# Reading a nanobody interface, change by change

A tyrosine projects from a helix at the middle of this binding site, flanked by isoleucines and an aspartate. It belongs to our target, a response regulatory domain-containing protein from Xanthocytophaga.

Target sequence: MNLLLSLRIGALIPQYYQNSTLDLIRKEAKDLIIYDCDNHSDSIIISYAADLLEKSAKAAIIIEMEQEQEVAFPLGQLRLLFTKLIQHTTKILVFTVGTHPAANHILQALPATIQFHNLDNPKQVKQILSFLDRINEQ

Starting nanobody: QVQLVESGGGLVQPGGSLRLSCAASRSLSDFFSVGWYRQAPGKERESVASHFFDGQILYADSVKGRFTISRDNAKNTVYLQMNSLKPEDTAVYYCTTYDRDTGRFSWGQGTQVTVSS

Co-folded model of the target and the binder:
Amino acid sequence: MNLLLSLRIGALIPQYYQNSTLDLIRKEAKDLIIYDCDNHSDSIIISYAADLLEKSAKAAIIIEMEQEQEVAFPLGQLRLLFTKLIQHTTKILVFTVGTHPAANHILQALPATIQFHNLDNPKQVKQILSFLDRINEQ
Amino acid sequence: QVQLVESGGGLVQPGGSLRLSCAASRSLSDFFSVGWYRQAPGKERESVASHFFDGQILYADSVKGRFTISRDNAKNTVYLQMNSLKPEDTAVYYCTTYDRDTGRFSWGQGTQVTVSS
Repeated sequence: MNLLLSLRIGALIPQYYQNSTLDLIRKEAKDLIIYDCDNHSDSIIISYAADLLEKSAKAAIIIEMEQEQEVAFPLGQLRLLFTKLIQHTTKILVFTVGTHPAANHILQALPATIQFHNLDNPKQVKQILSFLDRINEQ
Repeated sequence: QVQLVESGGGLVQPGGSLRLSCAASRSLSDFFSVGWYRQAPGKERESVASHFFDGQILYADSVKGRFTISRDNAKNTVYLQMNSLKPEDTAVYYCTTYDRDTGRFSWGQGTQVTVSS
């Protein structure tokens, strides 16, 4: 199975994981496994994300990093998931929005990243789904 | 857009048992996961147990072997069987759902569980 894993690093726990690009992906690829977690996620959420990553054939990883004024937000239990990303570099493609000093070291260990200015563009949907082979595996 | 109503909380002695119920206004099969969170006074909300769409069940380490999550799809109801209760299990327990189609978590109003001598 193919996975879209959406990770958020920010000051506050999100009430939901929504933006125009993710909304389009959810509508166009309802059979795609989509999972969300953040730097405030507990061990159950992170363990399930790691299990999905391990079982996936390909995974697109979207990392949204909130800008901060003074101190980098802690990664929390996302660190454990980042260890799993490094172990699976041949089957993942990472897309980033924003920057985060604590995450920069981990991102340097990944094969390649594609940086977006934001997540509000239909062309981003095509780019993500093209990597996941959604068009060719119908 | 789901309503979740918890029940079954109460006062119980250490070592006792309680069974929580959560009635959902929609089919449980609509959700990527259903589960239970708890929040003790002055602490952050924490996951207790989750039942995922693929049949996987995960527990917090603090409750493994003592708590069991289950569901009855015909009744749109999620249960938490809580055995060998300890004072540190005292919290408000919330039923939760995750809808991957909207990216939305939904929560009930909570039910109080108090474990005290």

All structures and effects here come from computation, not from experiment. Residues are numbered sequentially along each chain, without an antibody numbering scheme.

That tyrosine is Tyr48. The nanobody's CDR1 and CDR2 loops cover it and the target's nearby Ile33, Tyr35 and Ile44, while CDR3 reaches toward Tyr17, Arg26 and Asp36. Each design is built on and compared with the baseline, the best design so far.

## Gln56→Lys

Gln56 in CDR2 lies against target Tyr48 and hydrogen-bonds to Asp51. With lysine, the modelled interaction gets stronger, and this design becomes the baseline. Lysine keeps the Tyr48 contact and forms a salt bridge with Asp51, so the added charge pairing probably explains the gain.

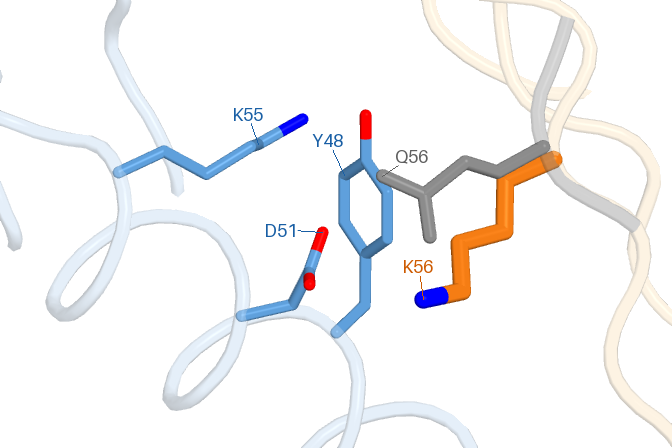
Gln56→Lys beside target Tyr48, Asp51 and Lys55, with the old side chain gray, the new one orange and target residues blue. In every panel, a dashed line is a polar contact in that particular model; the discussion ignores those that don't recur across predictions.

## Phe53→Tyr and Thr102→Lys

Phe53 in CDR2 rests on target Ile33, while Thr102 in CDR3 only grazes Tyr17, Gln18, Asp23 and Arg26. The pair is predicted to be helpful, and both changes carry forward. Tyr53 stays on Ile33, the Lys102 backbone hydrogen-bonds to Gln18, and binder Arg100 gains contact with target Ile34. CDR3 may be better seated, but neither change can be credited alone.

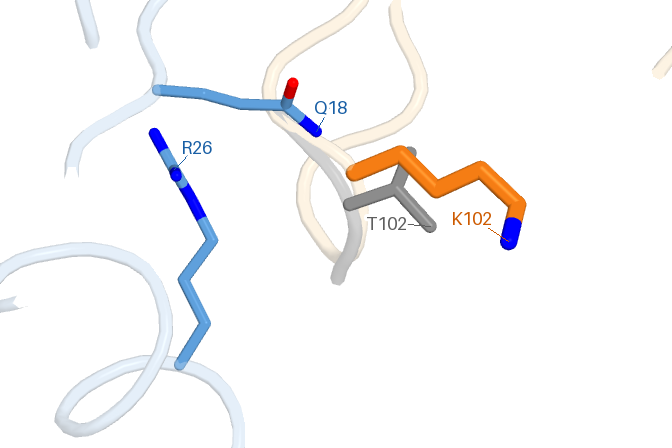
Thr102→Lys with target Gln18 and Arg26.

## Leu58→Ile and Tyr98→Gln

Leu58 in CDR2 touches target Ile44 and Tyr48; Tyr98 in CDR3 lies against Asp36 and hydrogen-bonds to it. The modelled interaction gets much weaker. Ile58 keeps its neighbours and adds target Ser47, but Gln98 hardly reaches Asp36. Binder Tyr53 leaves Ile33, and Arg100 loses its bonds to target Arg26 and Lys30. The shorter side chain at 98 is a plausible cause, though not isolated here.

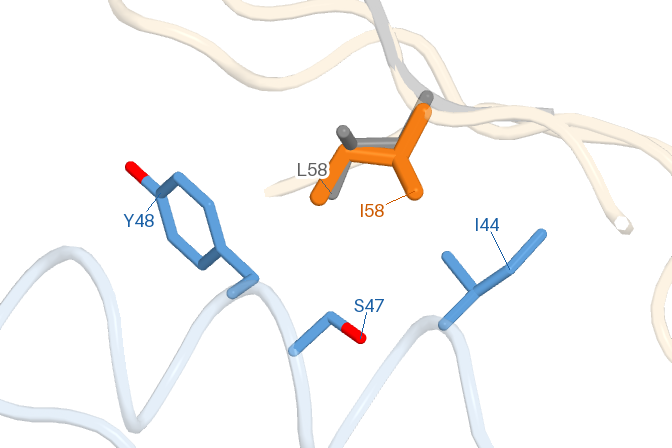
Leu58→Ile among target Ile44, Ser47 and Tyr48.

## Tyr53→His

The binder's Tyr53 ring covers target Ile33. Histidine is expected to reduce affinity greatly, and the variant has no reliable modelled pose. A smaller, more polar ring is probably a poorer partner for isoleucine than either phenylalanine or tyrosine.

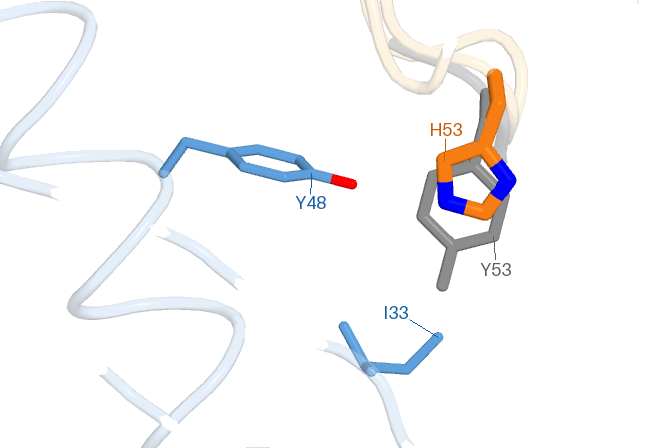
Tyr53→His near target Ile33 and Tyr48.

## Arg100→Gly

Arg100 in CDR3 hydrogen-bonds to the target backbone at Ala29, Lys30 and Leu32 and leans on Lys30 and Ile34, while its own backbone bonds to Arg26. Removing the side chain is predicted to be harmful. Gly100 merely brushes Arg26, and binder Lys102 loses its bond to Gln18. Besides giving up arginine's reach, glycine may loosen the loop.

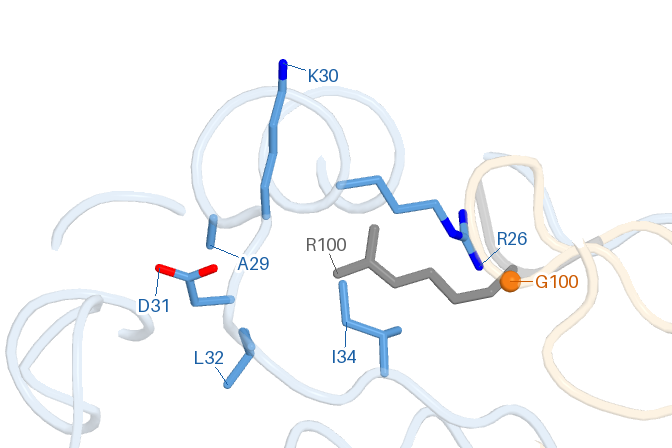
Arg100→Gly with target Arg26, Ala29 through Leu32, and Ile34.

## Phe52→Tyr, Asp54→Trp and Arg104→Phe

In CDR2, Phe52 nestles among target Tyr35, Ile44 and Tyr48, and Asp54 touches and hydrogen-bonds to Tyr48. Arg104 in CDR3 does likewise with Tyr16. Together, the changes make the modelled interaction far weaker. No dependable pose emerges, so crowding around Tyr48 by the added hydroxyl and bulky tryptophan is only a hypothesis.

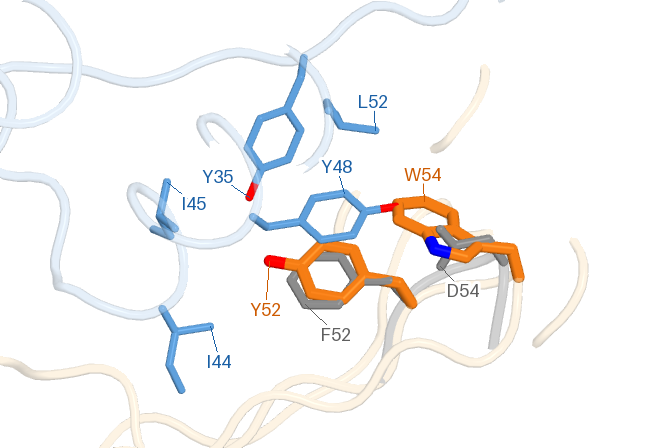
Phe52→Tyr and Asp54→Trp laid onto the baseline pose, near target Tyr35, Ile44 and Tyr48.

## Lys102→Met

Binder Lys102 hydrogen-bonds to target Gln18 through its backbone. Methionine is predicted to be harmless but brings no clear gain, so the baseline keeps lysine. The backbone bond survives, suggesting that the positive charge contributes little here.

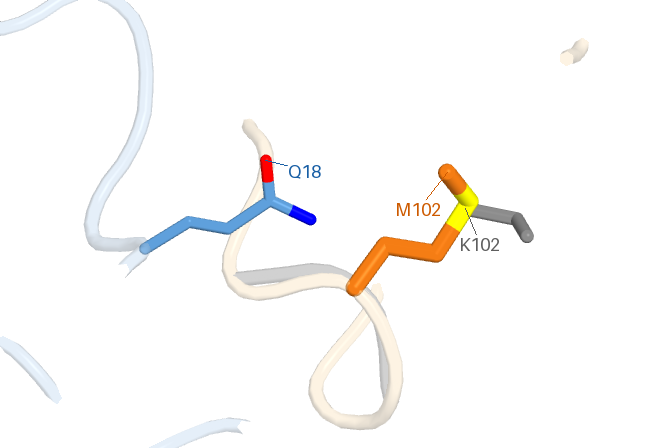
Lys102→Met beside target Gln18.

## Phe32→Trp and Asp54→Tyr

Phe32 in CDR1 contacts target Ile33, Tyr35 and Tyr48, and binder Asp54 hydrogen-bonds to that same Tyr48. These changes are expected to reduce affinity sharply. The nanobody cannot be placed with confidence. Two larger side chains may overfill the space around Tyr48, or the aspartate's bond may be missed.

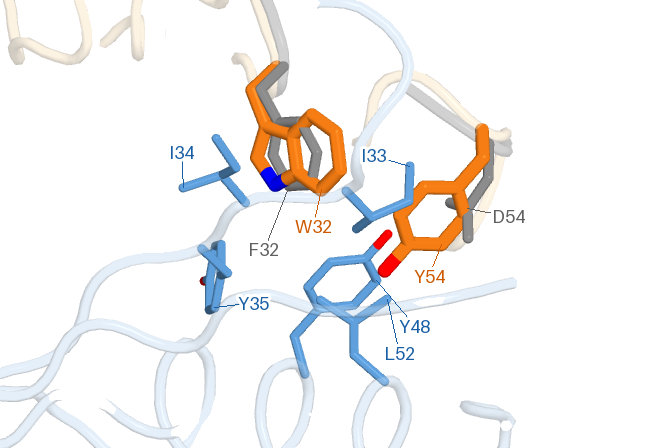
Phe32→Trp and Asp54→Tyr overlaid on the baseline pose, with target Ile33, Tyr35 and Tyr48.

## Phe52→Asn, Tyr53→Thr and Lys102→Arg

Binder Phe52 and Tyr53 together cover target Ile33, Tyr35, Ile44 and Tyr48, while the Lys102 backbone bonds to Gln18. The combination is predicted to be very harmful and leaves the pose uncertain. Arginine preserves the charge at 102, so the likelier problem is trading two rings for small polar groups over a hydrophobic patch.

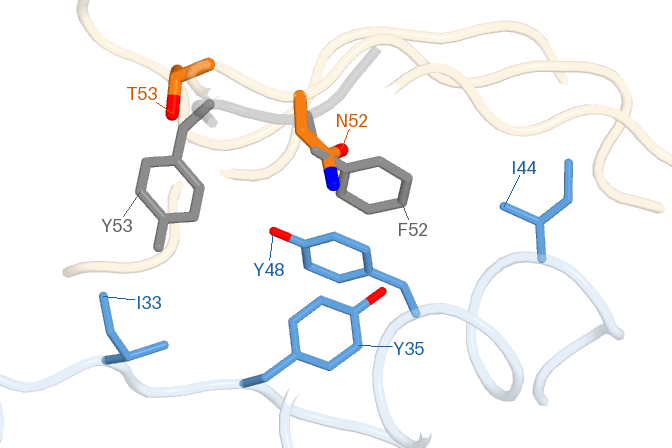
Phe52→Asn and Tyr53→Thr laid onto the baseline pose, facing target Ile33, Tyr35, Ile44 and Tyr48.

## Leu58→Phe and Phe105→Gln

Binder Leu58 sits against target Ile44 and Tyr48. Phe105 in CDR3 lies on Tyr17 and shares a backbone hydrogen bond with Gln15. The modelled interaction becomes much weaker, with no trustworthy pose to inspect. A ring at 58 might crowd the helix, and glutamine at 105 gives up aromatic packing; either could be responsible.

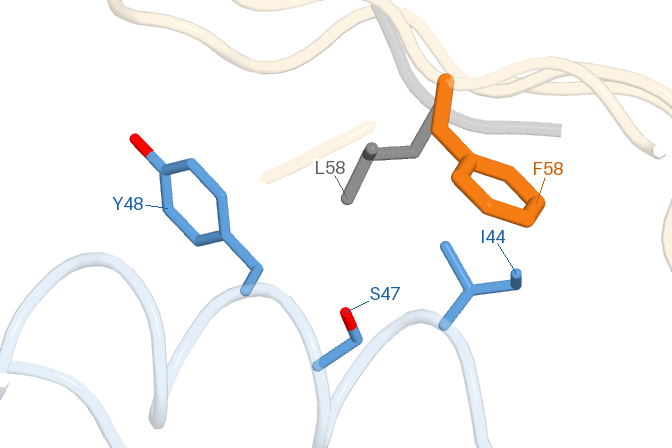
Leu58→Phe with target Ile44, Ser47 and Tyr48.

## Tyr98→Leu

Binder Tyr98 touches target Asp36 and hydrogen-bonds to it. Leucine alone is predicted to be strongly harmful. It only skims Tyr35, and the losses spread: binder Phe52 leaves Tyr35, Tyr53 leaves Ile33, and Arg100 loses its bond to Arg26. This echoes the Gln98 design and suggests that position 98 needs both reach and a hydrogen-bonding tip.

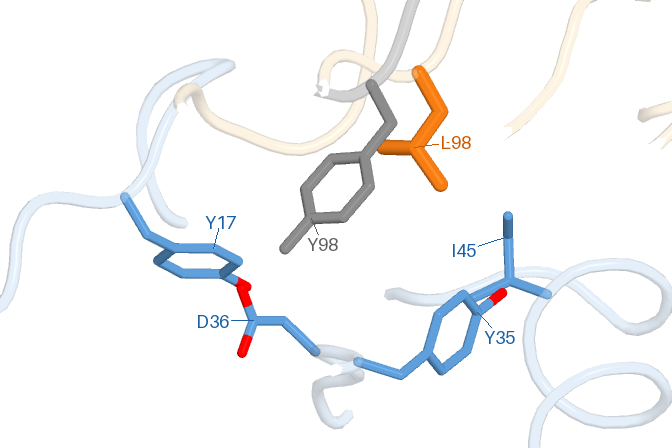
Tyr98→Leu among target Tyr17, Tyr35, Asp36 and Ile45.

## Tyr53→Asp and Arg100→Thr

Binder Tyr53 rests on target Ile33, and Arg100 bonds to Arg26 and the backbone around Lys30. This pair is expected to reduce affinity by a wide margin. No convincing pose results. Plausibly, aspartate puts an unwelcome charge against isoleucine, while threonine is too short to reproduce arginine's bonds.

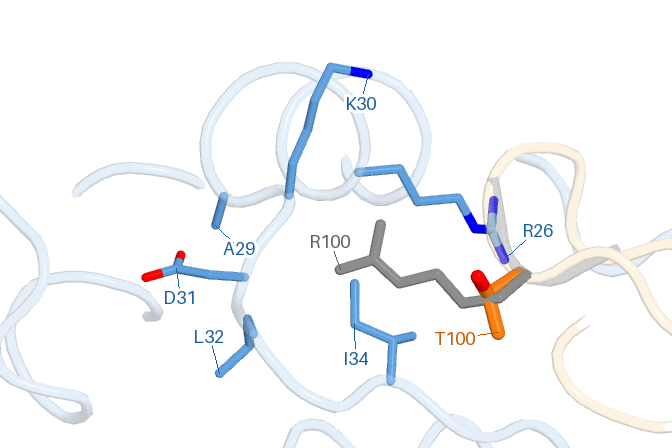
Arg100→Thr overlaid on the baseline pose, with target Arg26, Ala29 through Leu32, and Ile34.

## Asp54→Trp, Lys56→Tyr and Tyr59→Thr

In CDR2, Asp54 hydrogen-bonds to target Tyr48, Lys56 pairs with Asp51, and Tyr59 scarcely meets Ile44. The modelled interaction gets far weaker, and the arrangement of the complex is unresolved. The new rings cannot supply the salt bridge and may crowd Tyr48, but the three effects cannot be separated.

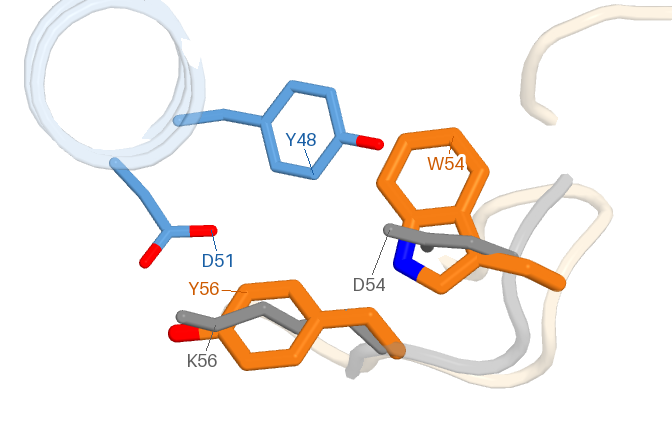
Lys56→Tyr and Asp54→Trp laid onto the baseline pose, beside target Tyr48 and Asp51.

## Lys56→Phe

Binder Lys56 lies along target Tyr48 and pairs with Asp51, although it also comes close to the like charge of Lys55. Phenylalanine is predicted to be very harmful. Without a reliable pose, we can only infer that a polar partner for Asp51, which both glutamine and lysine provide, outweighs any relief from repulsion.

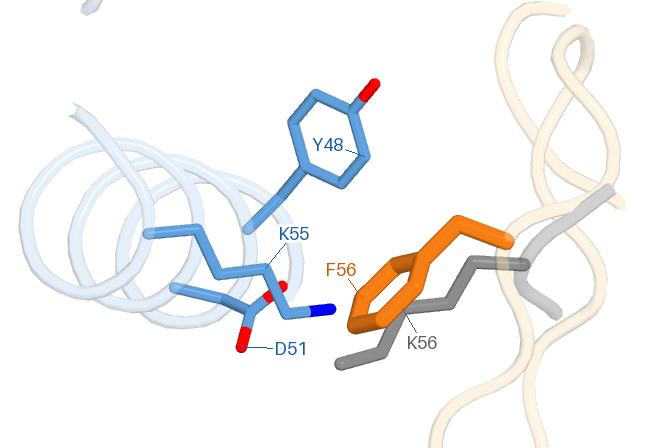
Lys56→Phe near target Tyr48, Asp51 and Lys55.

## Phe32→Met, Tyr98→Lys and Arg104→Lys

Binder Phe32 touches target Ile33, Tyr35 and Tyr48, Tyr98 hydrogen-bonds to Asp36, and Arg104 bonds to Tyr16. The combination is expected to enhance affinity greatly, and all three changes enter the baseline.

Lys98 lies against Tyr35 and hydrogen-bonds to the Asp36 backbone. Met32 keeps only Tyr35, and Lys104 just grazes target Gln15. Framework residues Tyr37 and Ser47 of the binder now press against target Asp42, and Tyr53 gains Tyr48, although other contacts go, including that of binder Phe52 with Tyr35.

Lysine offers length and a hydrogen-bond donor near an acidic residue, and flexible methionine may let the interface resettle. The contacts do not clearly account for the size of the gain, and no single change can claim it.

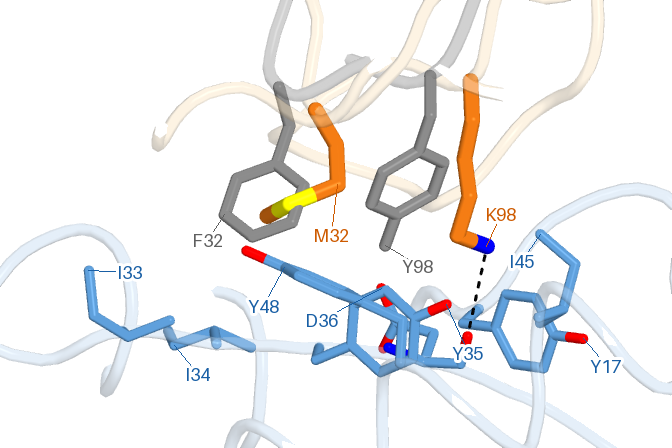
Phe32→Met and Tyr98→Lys with target residues including Ile33, Tyr35, Asp36 and Tyr48.

## Lys56→Leu, Lys98→Asn and Lys102→Glu

In the new baseline, Lys56 pairs with target Asp51, and Lys98 engages Tyr35 and Asp36. Lys102 now touches Tyr16 and Gln18 and shares a backbone bond with Tyr17. Replacing all three makes the modelled interaction much weaker. Leu56 touches Tyr48 and Asp51 without a salt bridge, Asn98 makes no lasting contact, and the Glu102 backbone bonds to Gln18. Lost pairing with the two target aspartates is a likely cause.

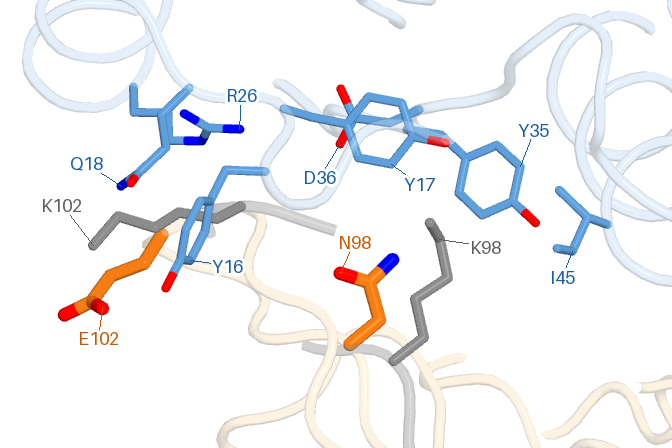
Lys102→Glu and Lys98→Asn with target residues including Tyr16, Tyr17, Gln18, Tyr35 and Asp36.

## Phe52→Leu and Tyr53→Val

Binder Phe52 contacts target Ile44 and Tyr48, while Tyr53 spans Ile33 and Tyr48. The pair is predicted to be severely harmful, and the baseline stands. No well-defined pose is found. Both replacements are hydrophobic, which suggests that this patch also requires the size or flat shape of at least one of the rings.

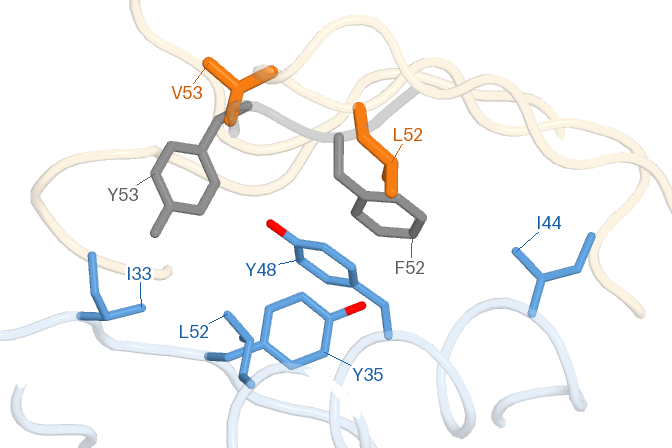
Phe52→Leu and Tyr53→Val facing target Ile33, Tyr35, Ile44, Tyr48 and Leu52.

## The resulting design

The best design overall carries Phe32→Met, Phe53→Tyr, Gln56→Lys, Tyr98→Lys, Thr102→Lys and Arg104→Lys. Its modelled interaction is much stronger than the starting nanobody's, and its interface is predicted with confidence.

Final sequence: QVQLVESGGGLVQPGGSLRLSCAASRSLSDFMSVGWYRQAPGKERESVASHFYDGKILYADSVKGRFTISRDNAKNTVYLQMNSLKPEDTAVYYCTTKDRDKGKFSWGQGTQVTVSS

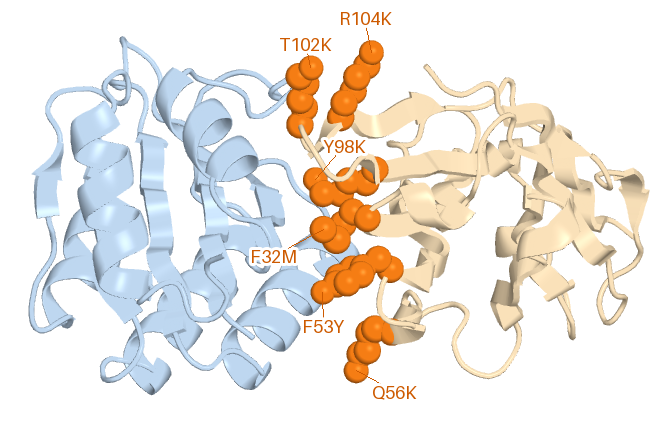
The whole final complex, with the target pale blue, the binder pale orange and the side chains that differ from the start as orange spheres.

## What this target wants from a binder

The predictions favor a CDR2 that fits closely around target Tyr48. Binder Phe52, Tyr53 and Leu58 cover it and the adjoining isoleucines, and Asp54 supplies a hydrogen bond. They also favor long side chains with hydrogen-bond donors facing the target's aspartates: lysine at 56 for Asp51, and lysine or, in the earlier context, tyrosine at 98 for Asp36.

Around this core, binder Met32 meets target Tyr35, the framework holds Asp42, and Phe105 rests on Ile45. The CDR3 backbone bonds to target Arg26 and Tyr17. Arginine is preferred to glycine at 100, whereas position 102 tolerates methionine in the baseline where it is tried.

The predictions disfavor histidine at 53, hydrophobic residues at 56 and shorter side chains at 98. Shrinking the rings at 52 and 53 together, or putting larger aromatics at 32, 54 or 58, also looks unfavorable, though that evidence comes only from combined changes.